The target is thioredoxin from Eubacteriales.

Target sequence: MSLKELFESGYSFEQEFYKSELAYQEKAKDYRDIMKITKYTIEKIKSIDKEINILGFSELWCPDCQINLTVIDYITKLNPKIRLKLQSREGHEDIIKEHSDNGRVKIPIFIYLDSNFEKFGSFIEFPSNVRDVEFGDNQVEKIKTKKLYRKGSYMEQTIIDFLNSLE

Starting minibinder sequence: MDEIEEILEKLIKKMRKKMREDKEELEEEIEKSEDIDEDEIEEIYEMMEEEFEDYLEMIIDAVEGIKHNPDDKDGILDFIDYILDRFLR

Folding the sequences together gives this model.
């Protein structure tokens, strides 16, 4: 199936959220409650004047999805020109591997598509600053960064990475 | 039931082995460093223990989820494999 077909047949954030176990819903809500996004970043999202279609392979039982799907849903609520559709990981392993950086099935993956459904960017598993540390060789830095990430300290970076892909 | 508990026991053993190996690697890194103070070292060990406990809690919760939702067993096992792969990395 094409990326366009996967997007058009995908389901909404609300469908994913409400079909998930209550415990996972609560974790996503907790992340939403602590999320802090600067006014500058909010205005940058609101100012986008072109259609953007985000195809996500994201499931709420995954801790990284609890963080980053929450962020992506938030930006779609800020600007209705930014749309989100989700597909399950199961049955889409080949597509996920194609967009992964090490040939492994990793979620969440968000594929950023323009109005013609042409890919212009993606998000793979972690925001860029966390990702850079995870692929590095400093064990102390990995531990400290991972702790801050799991506490939600880098939720805005996910949006900044998205904005950077537009440039 | 015994199969599920056996799986959990094996997973915890793998996680404890990785934790020991990471601590040994960290100790070697600290011995080579001249500029890490004792308070920073203690914080790093606390972070490692907290991460271990976080991953362990996720795996235990998932295994208990199999007992409550046996029809979703394959999906829960995939989740456990994904989490374990992250921790063992």
């Amino acid at each position: 199936m094409s990326l366009k077909e996967l997007f058009e047949s995908g389901y909404s954030f609300e469908q994913e959220f409400y079909k998930s176990e209550l415990a996972y819903q609560e974790k996503a809500k907790d992340y939403r409650d602590i999320m802090k996004i600067t006014k500058y970043t909010i205005e940058k999202i609101k100012s986008i004047d072109k259609e953007i279609n985000i195809l996500g392979f994201s499931e709420l039982w995954c801790p990284d999805c609890q963080i980053n799907l929450t962020v992506i849903d938030y930006i779609t609520k800020l600007n209705p020109k930014i749309r989100l559709k989700l597909q399950s990981r199961e049955g889409h392993e080949d597509i996920i591997k194609e967009h992964s950086d090490n040939g492994r099935v990793k979620i969440p993956i968000f594929i950023y598509l323009d109005s013609n459904f042409e890919k212009f960017g993606s998000f793979i598993e972690f925001p860029s600053n966390v990702r850079d540390v995870e692929f590095g060789d400093n064990q102390v830095e990995k531990i400290k960064t991972k702790k801050l990430y799991r506490k939600g300290s880098y939720m805005e970076q996910t949006i900044i990475d998205f904005l950077n892909s537009l440039e | 039931m015994d199969e599920i508990e056996e799986i959990l026991e094996k997973l915890i053993k793998k996680m404890r082995k990785k934790m020991r190996e990471d601590k040994e690697e960290l100790e070697e890194e600290i011995e080579k460093s001249e500029d890490i103070d004792e308070d920073e070292i203690e914080e790093i060990y606390e972070m490692m223990e907290e991460e271990f406990e976080d991953y362990l809690e996720m795996i235990i919760d998932a295994v208990e989820g199999i007992k409550h939702n046996p029809d979703d067993k394959d999906g829960i096992l995939d989740f456990i494999d994904y989490i374990l792969d992250r921790f063992l990395r």

Every structure and binding outcome here is predicted by computation rather than measured.

Relative to the starting design, which serves as the first reference, the binder swap p.Arg89Tyr leaves the predicted association about the same. The binder's loop residue Arg89 lies near the target's Arg104 and Lys106, which share its positive charge. Tyrosine removes that charge and only grazes target Arg104. Any relief from repulsion brings no clear benefit, and the reference stands.

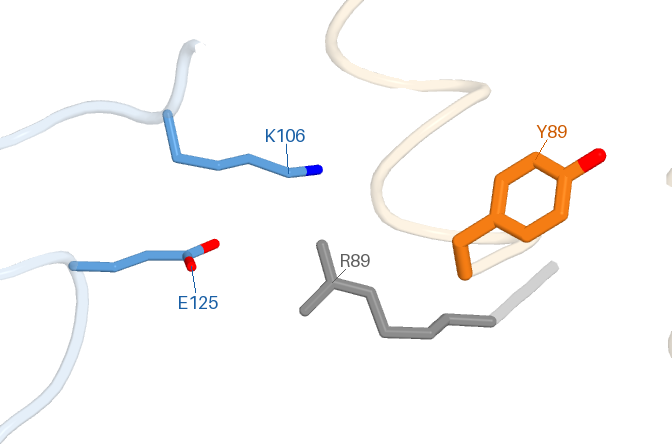
The p.Arg89Tyr swap, with the old side chain in gray, the new one in orange, and target Lys106 and Glu125 in blue. Only one of the repeated predictions is pictured each time, with dashes for its possible hydrogen bonds; the text counts only contacts that most of the models share.

With p.Met48Leu and p.Tyr82Val, predicted binding is essentially unaffected. On binder helix 2, leucine rests against target Ile143 as methionine does. On helix 3, valine gives up tyrosine's contact with target Cys62 and its hydrogen bonds to Asp64, Glu125 and the Ile107 backbone, touching Lys106 instead. New contacts, including a salt bridge from binder Asp81 to target Arg104, may compensate. Neither swap is kept.

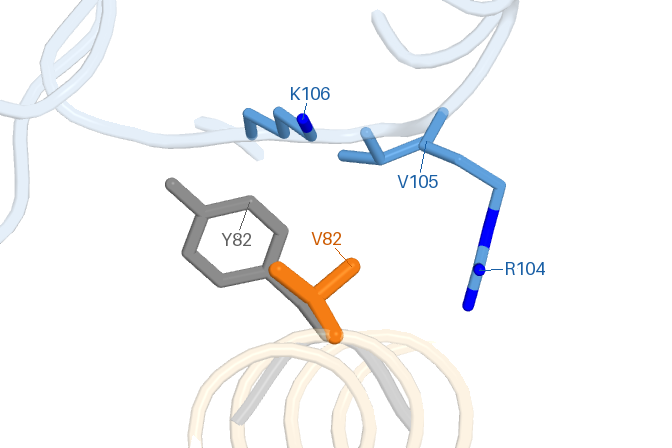
The p.Tyr82Val swap near target Arg104, Val105 and Lys106, with the old binder laid onto the new pose.

Against the reference, p.Met47Thr with p.Glu51Arg is predicted to make a poorer binder. In the reference, Met47 on binder helix 2 lies against target Ile143, Lys144 and Lys147, while binder Glu51 forms a salt bridge with target Lys146. The variant cannot be placed reliably, so threonine's shorter reach and arginine's repulsion from the lysines are only possible causes. It is discarded.

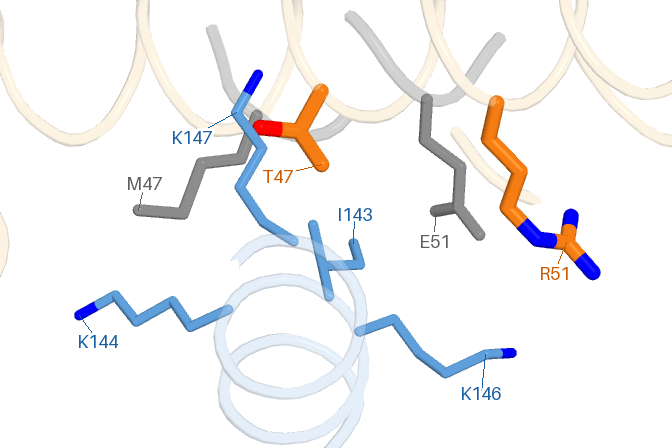
The p.Met47Thr and p.Glu51Arg swaps with target Ile143, Lys144, Lys146 and Lys147.

The variant carrying p.Met47Gln and p.Glu51Asp is predicted to bind far less tightly than the reference. Again its placement is uncertain. Glutamine is more polar than methionine, and aspartate keeps glutamate's charge on a shorter side chain that may not reach target Lys146. Either could be responsible, and both are dropped.

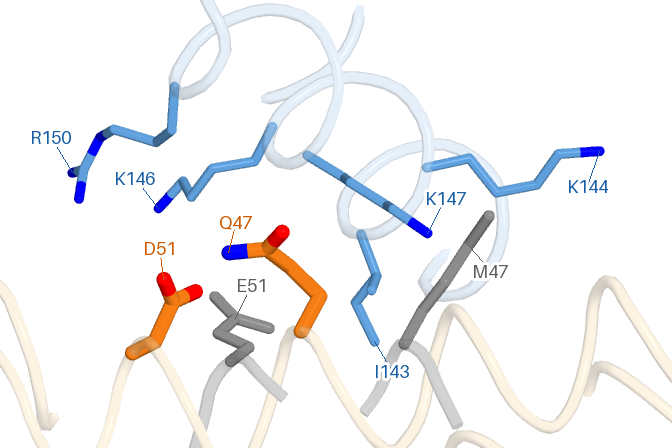
The p.Met47Gln and p.Glu51Asp swaps with target Ile143, Lys144, Lys146, Lys147 and Arg150.

Relative to the reference, p.Ile44Thr with p.Met47Leu weakens the predicted association. Binder Ile44, a turn from Met47 on helix 2, normally sits against target Val140 and Lys144. A smaller, polar threonine may cover that surface less well, and branched leucine may fit differently from flexible methionine. No dependable model of the complex is available to check either idea, and the reference stays.

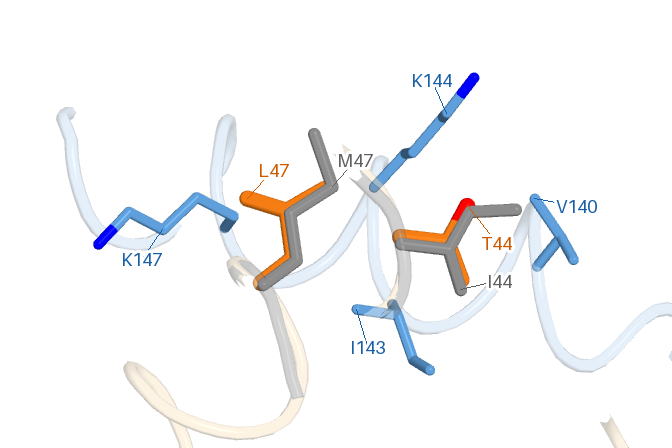
The p.Ile44Thr and p.Met47Leu swaps with target Val140, Ile143, Lys144 and Lys147.

With p.Met47Gln and p.Asp78Glu, predicted binding suffers. Asp78 on binder helix 3 forms a salt bridge with the target's Arg89, and glutamate preserves the charge while lengthening the side chain. This variant also lacks a reliable placement and is set aside. Met47 is replaced in every loss so far, which is suggestive, but it never changes alone.

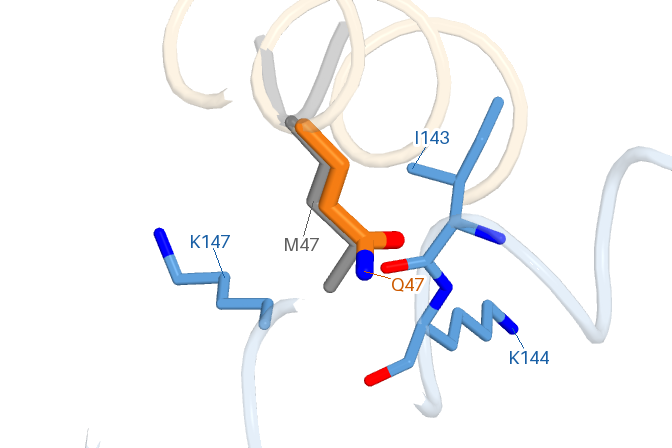
The p.Met47Gln swap near target Ile143, Lys144 and Lys147, with the variant laid onto the earlier design's pose.

Against the reference, p.Asp74Ser is predicted to make a better binder. Asp74 on binder helix 3 has no lasting target contact, and serine only brushes target Glu90. Removing a negative charge near that glutamate may help. Farther away, binder Glu57 gains a salt bridge to target Lys27, binder Asp61 meets target Tyr24, and binder His68 hydrogen bonds to target Glu21, although some other contacts lapse. The benefit may therefore be indirect. This variant becomes the reference.

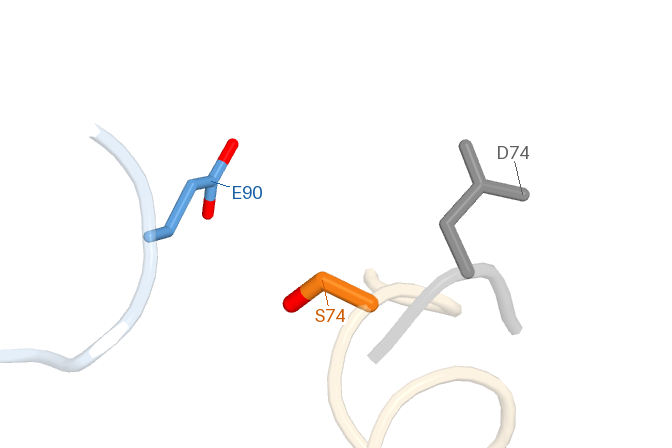
The p.Asp74Ser swap with target Glu90.

The variant carrying p.Glu25Leu and p.Ile44Leu is predicted to bind more tightly than the reference. On binder helix 1, Leu25 reaches target Gln139, whereas glutamate has no stable partner. Binder Leu44 keeps isoleucine's current contacts with target Val140 and Ile143 and adds Lys144. Binder Glu29 also gains a hydrogen bond to the target's Gln139 backbone. Better nonpolar coverage of this target helix is a plausible cause, though neither swap can be credited alone. Both are carried forward.

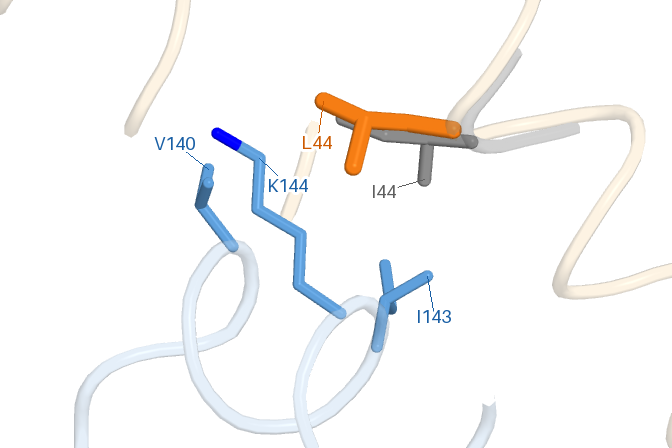
The p.Ile44Leu swap with target Val140, Ile143 and Lys144.

Relative to this new reference, p.Tyr55His weakens the modelled association. Either ring on binder helix 2 only skims target Arg150, so the local contacts do not explain the result. Elsewhere, binder Tyr82 loses its hydrogen bond to target Asp64 and binder Asp85 its packing against target Arg104, hinting at an indirect effect. Tyrosine stays.

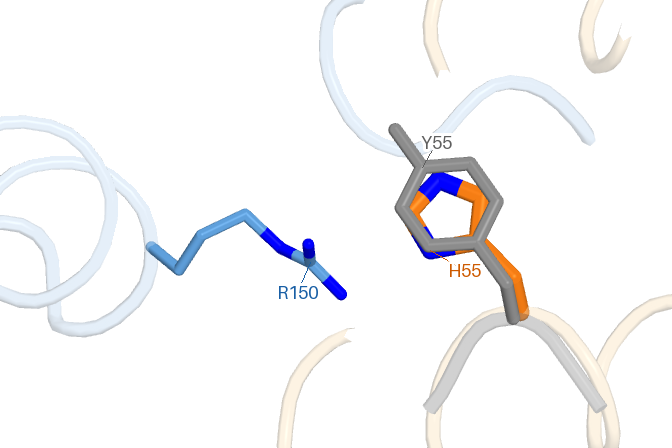
The p.Tyr55His swap with target Arg150.

With p.Tyr82Gln and p.Arg89Asn, computed binding suffers. In the reference, binder Tyr82 nestles against target Trp61, Cys62 and Pro63 and hydrogen bonds to Asp64. Glutamine keeps only Trp61 among these partners and bonds to the target's Arg89 instead. In the binder's loop, asparagine forfeits the salt bridges that arginine now makes with target Glu125 and Glu134, along with its contact with Phe135. Either loss could matter, and neither swap is kept.

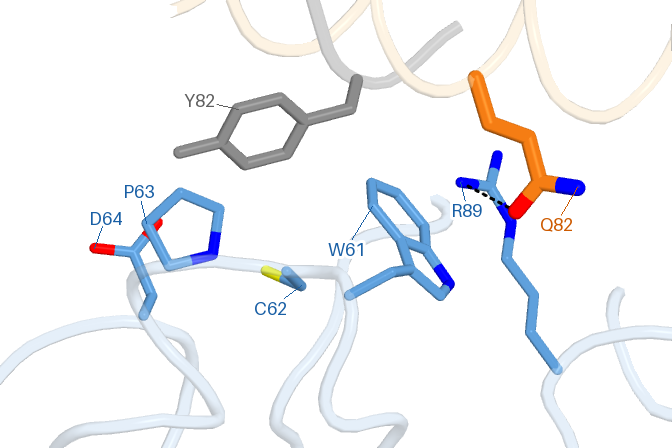
The p.Tyr82Gln swap with target Trp61, Cys62, Pro63, Asp64 and Arg89.

Against the reference, p.Gly75Glu with p.Phe79Tyr is predicted to make a better binder. Both lie on binder helix 3. Position 75 has no persistent target contact before or after, and either ring at 79 leans on target Trp61, so the direct contacts offer little explanation. Replacing flexible glycine may steady the helix, but the pairing leaves that untested. Both swaps enter the reference.

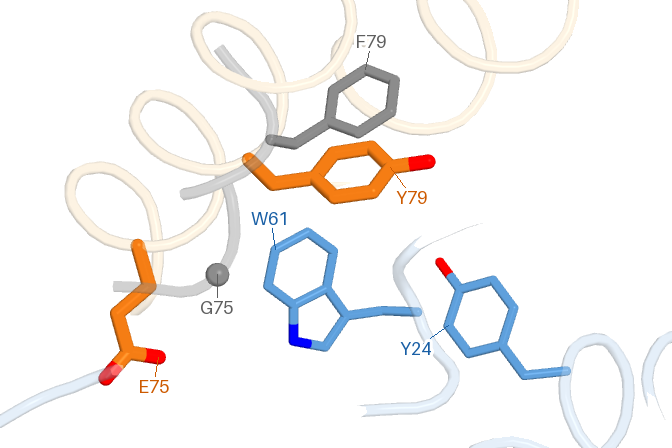
The p.Gly75Glu and p.Phe79Tyr swaps with target Tyr24 and Trp61.

The p.Tyr82Arg variant is predicted to bind far less tightly than the reference. Binder Tyr82 now touches target Trp61, Cys62, Arg89 and Lys106 and hydrogen bonds to the Ile107 backbone. Arginine gains a salt bridge to target Glu59, but loses Cys62, Lys106 and the backbone bond, and brings its positive charge beside target Arg89. Since valine is tolerated in an earlier variant, misplaced charge may matter more than the missing ring. The swap is rejected.

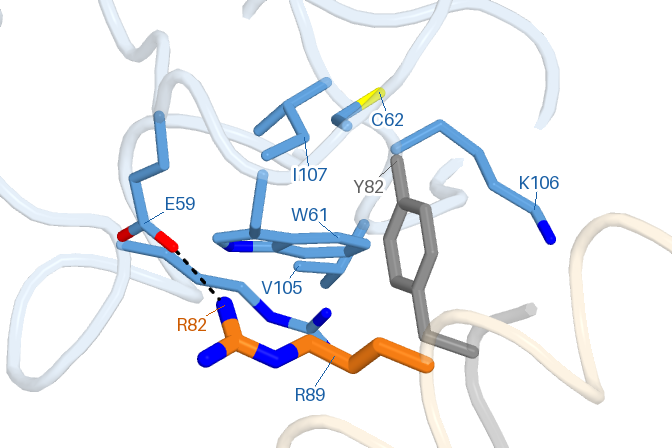
The p.Tyr82Arg swap with target Glu59, Trp61, Cys62, Arg89, Val105, Lys106 and Ile107.

Relative to the reference, p.Glu29Asp with p.Asp54Thr greatly weakens the predicted association. Glu29 on binder helix 1 hydrogen bonds to the backbone of target Gln139 and Val140 at the start of a helix, where free amide groups typically welcome a carboxylate. The shorter aspartate holds only the Gln139 bond. On binder helix 2, threonine loses Asp54's salt bridge to target Arg150. Lost reach and lost charge may both contribute, and the reference stands.

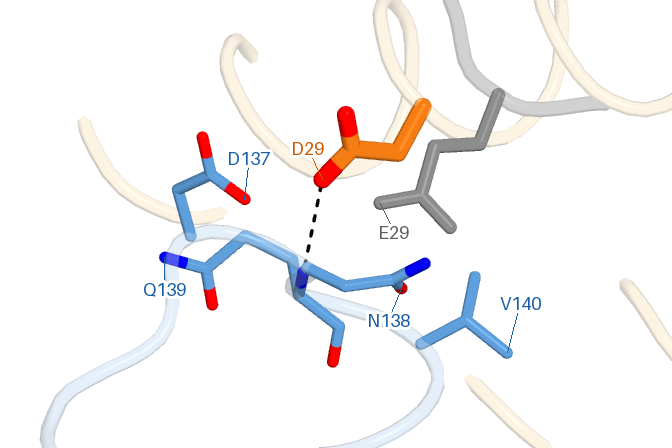
The p.Glu29Asp swap with target Asp137, Asn138, Gln139 and Val140.

With p.Glu29Tyr and p.Met47Leu, predicted binding suffers badly. Binder Tyr29 touches target Asn138 and Val140 and hydrogen bonds to Asn138, but lacks glutamate's backbone bonds. Binder Leu47 keeps target Ile143 and Lys147 while losing Lys144. The variant is dropped. Both replacements of Glu29 thus accompany large losses, suggesting that its backbone bonds matter, although neither is tested alone.

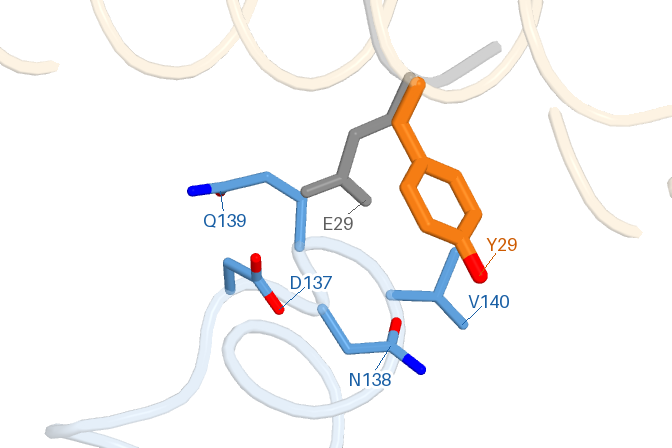
The p.Glu29Tyr swap with target Asp137, Asn138, Gln139 and Val140.

Against the reference, p.Glu27Gln with p.Met47Asp is predicted to leave the binder roughly unchanged. Position 27 on binder helix 1 has no regular target partner in either form. Binder Asp47 still touches target Ile143 and Lys147 and adds a salt bridge to the latter, which also exchanges binder Glu50 for Glu43 as a partner. Charge pairing may offset the lost methionine packing, so methionine is apparently not indispensable here. Neither swap is adopted.

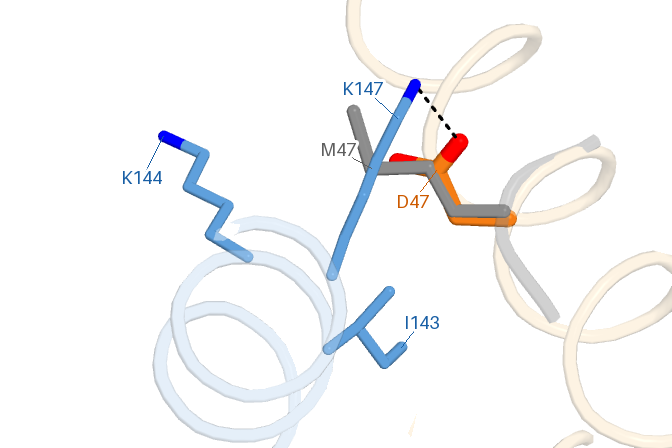
The p.Met47Asp swap with target Ile143, Lys144 and Lys147.

The p.Tyr79Val variant is predicted to bind about as tightly as the reference. Valine still meets target Trp61, and binder Met58 now touches that ring too. A smaller nonpolar side chain seems sufficient, perhaps with this help. The reference retains Tyr79.

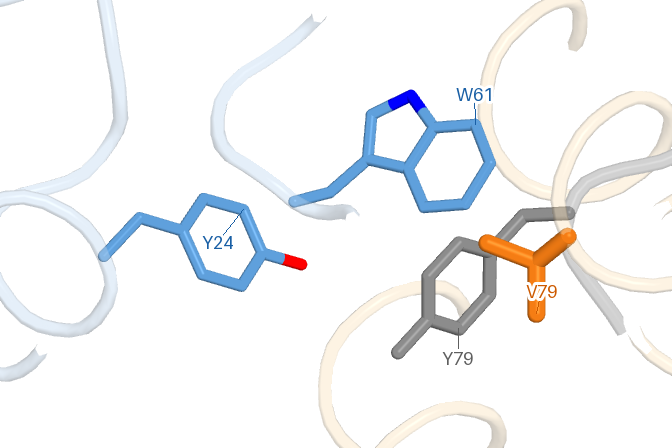
The p.Tyr79Val swap with target Tyr24 and Trp61.

Relative to the reference, p.Asp22Glu with p.Tyr82Arg sharply weakens the computed association. On binder helix 1, the longer Glu22 turns a glancing contact with target Gln139 into a hydrogen bond. Binder Arg82 again pairs with target Glu59, sits beside the like charge of target Arg89 and lacks the Ile107 backbone bond. Because p.Tyr82Arg alone gives a large loss, it probably dominates here. The variant is discarded.

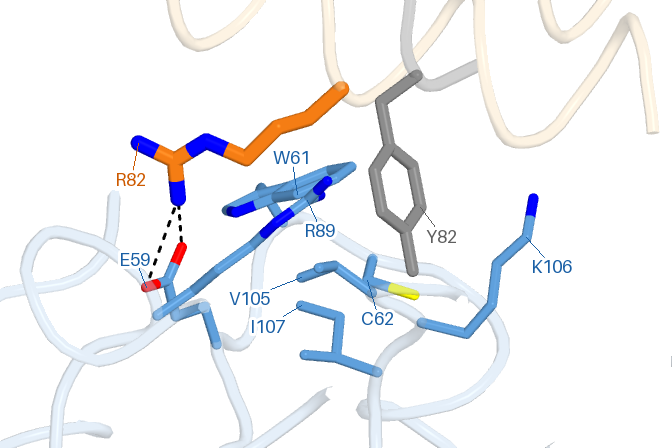
The p.Tyr82Arg swap in this paired variant, with target Glu59, Trp61, Cys62, Arg89, Val105, Lys106 and Ile107.

The best design overall carries p.Glu25Leu, p.Ile44Leu, p.Asp74Ser, p.Gly75Glu and p.Phe79Tyr. It is predicted to bind far better than the starting design, and its interface is modelled with confidence.

Final sequence: MDEIEEILEKLIKKMRKKMREDKELLEEEIEKSEDIDEDEIEELYEMMEEEFEDYLEMIIDAVEGIKHNPDDKSEILDYIDYILDRFLR

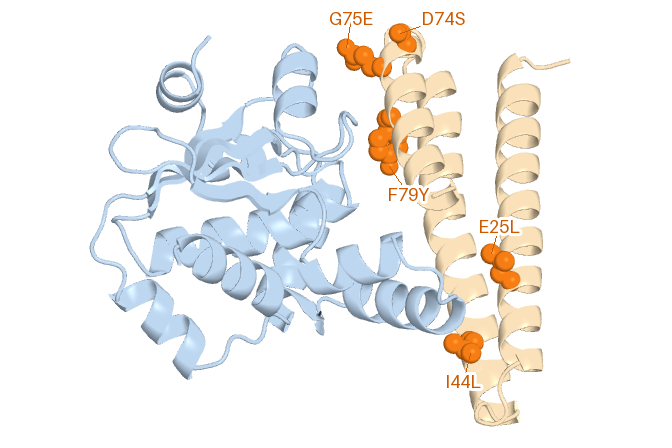
The whole final complex, with the target in pale blue, the binder in pale orange, and side chains that differ from the start as orange spheres.

The predictions favor a binder that engages two regions of this target. Along the target helix running from Gln139 to Arg150, they favor nonpolar side chains, supplied by binder Leu25, Leu26, Leu44, Met47 and Met48. Acidic residues border them, with binder Glu40, Glu50, Glu51 and Asp54 pairing with target Lys144, Lys147, Lys146 and Arg150, respectively. At binder position 29, glutamate appears to have the length and chemistry to bond to the backbone where that helix begins.

Around target Trp61 and Cys62, the predictions favor keeping binder Tyr82, which combines ring packing with a hydrogen bond to the target's Ile107 backbone, although valine is tolerated in an early paired variant. Binder position 79 accepts either an aromatic ring or valine against target Trp61. Nearby, binder Asp85, Arg86 and Arg89 complement target Lys106, Asp64 and Glu125, respectively. At the binder's margins, serine is preferred to aspartate at 74 and tyrosine to histidine at 55, despite little direct contact.

The clearest thing to avoid is arginine at binder position 82. Paired swaps also argue, less conclusively, against glutamine there, replacing binder Glu29, shortening Glu51 or reversing its charge, neutralizing Asp54, and placing threonine at 44. At binder position 47, threonine, glutamine and leucine appear only in variants with weaker predicted binding, whereas aspartate, which can pair with target Lys147, is tolerated.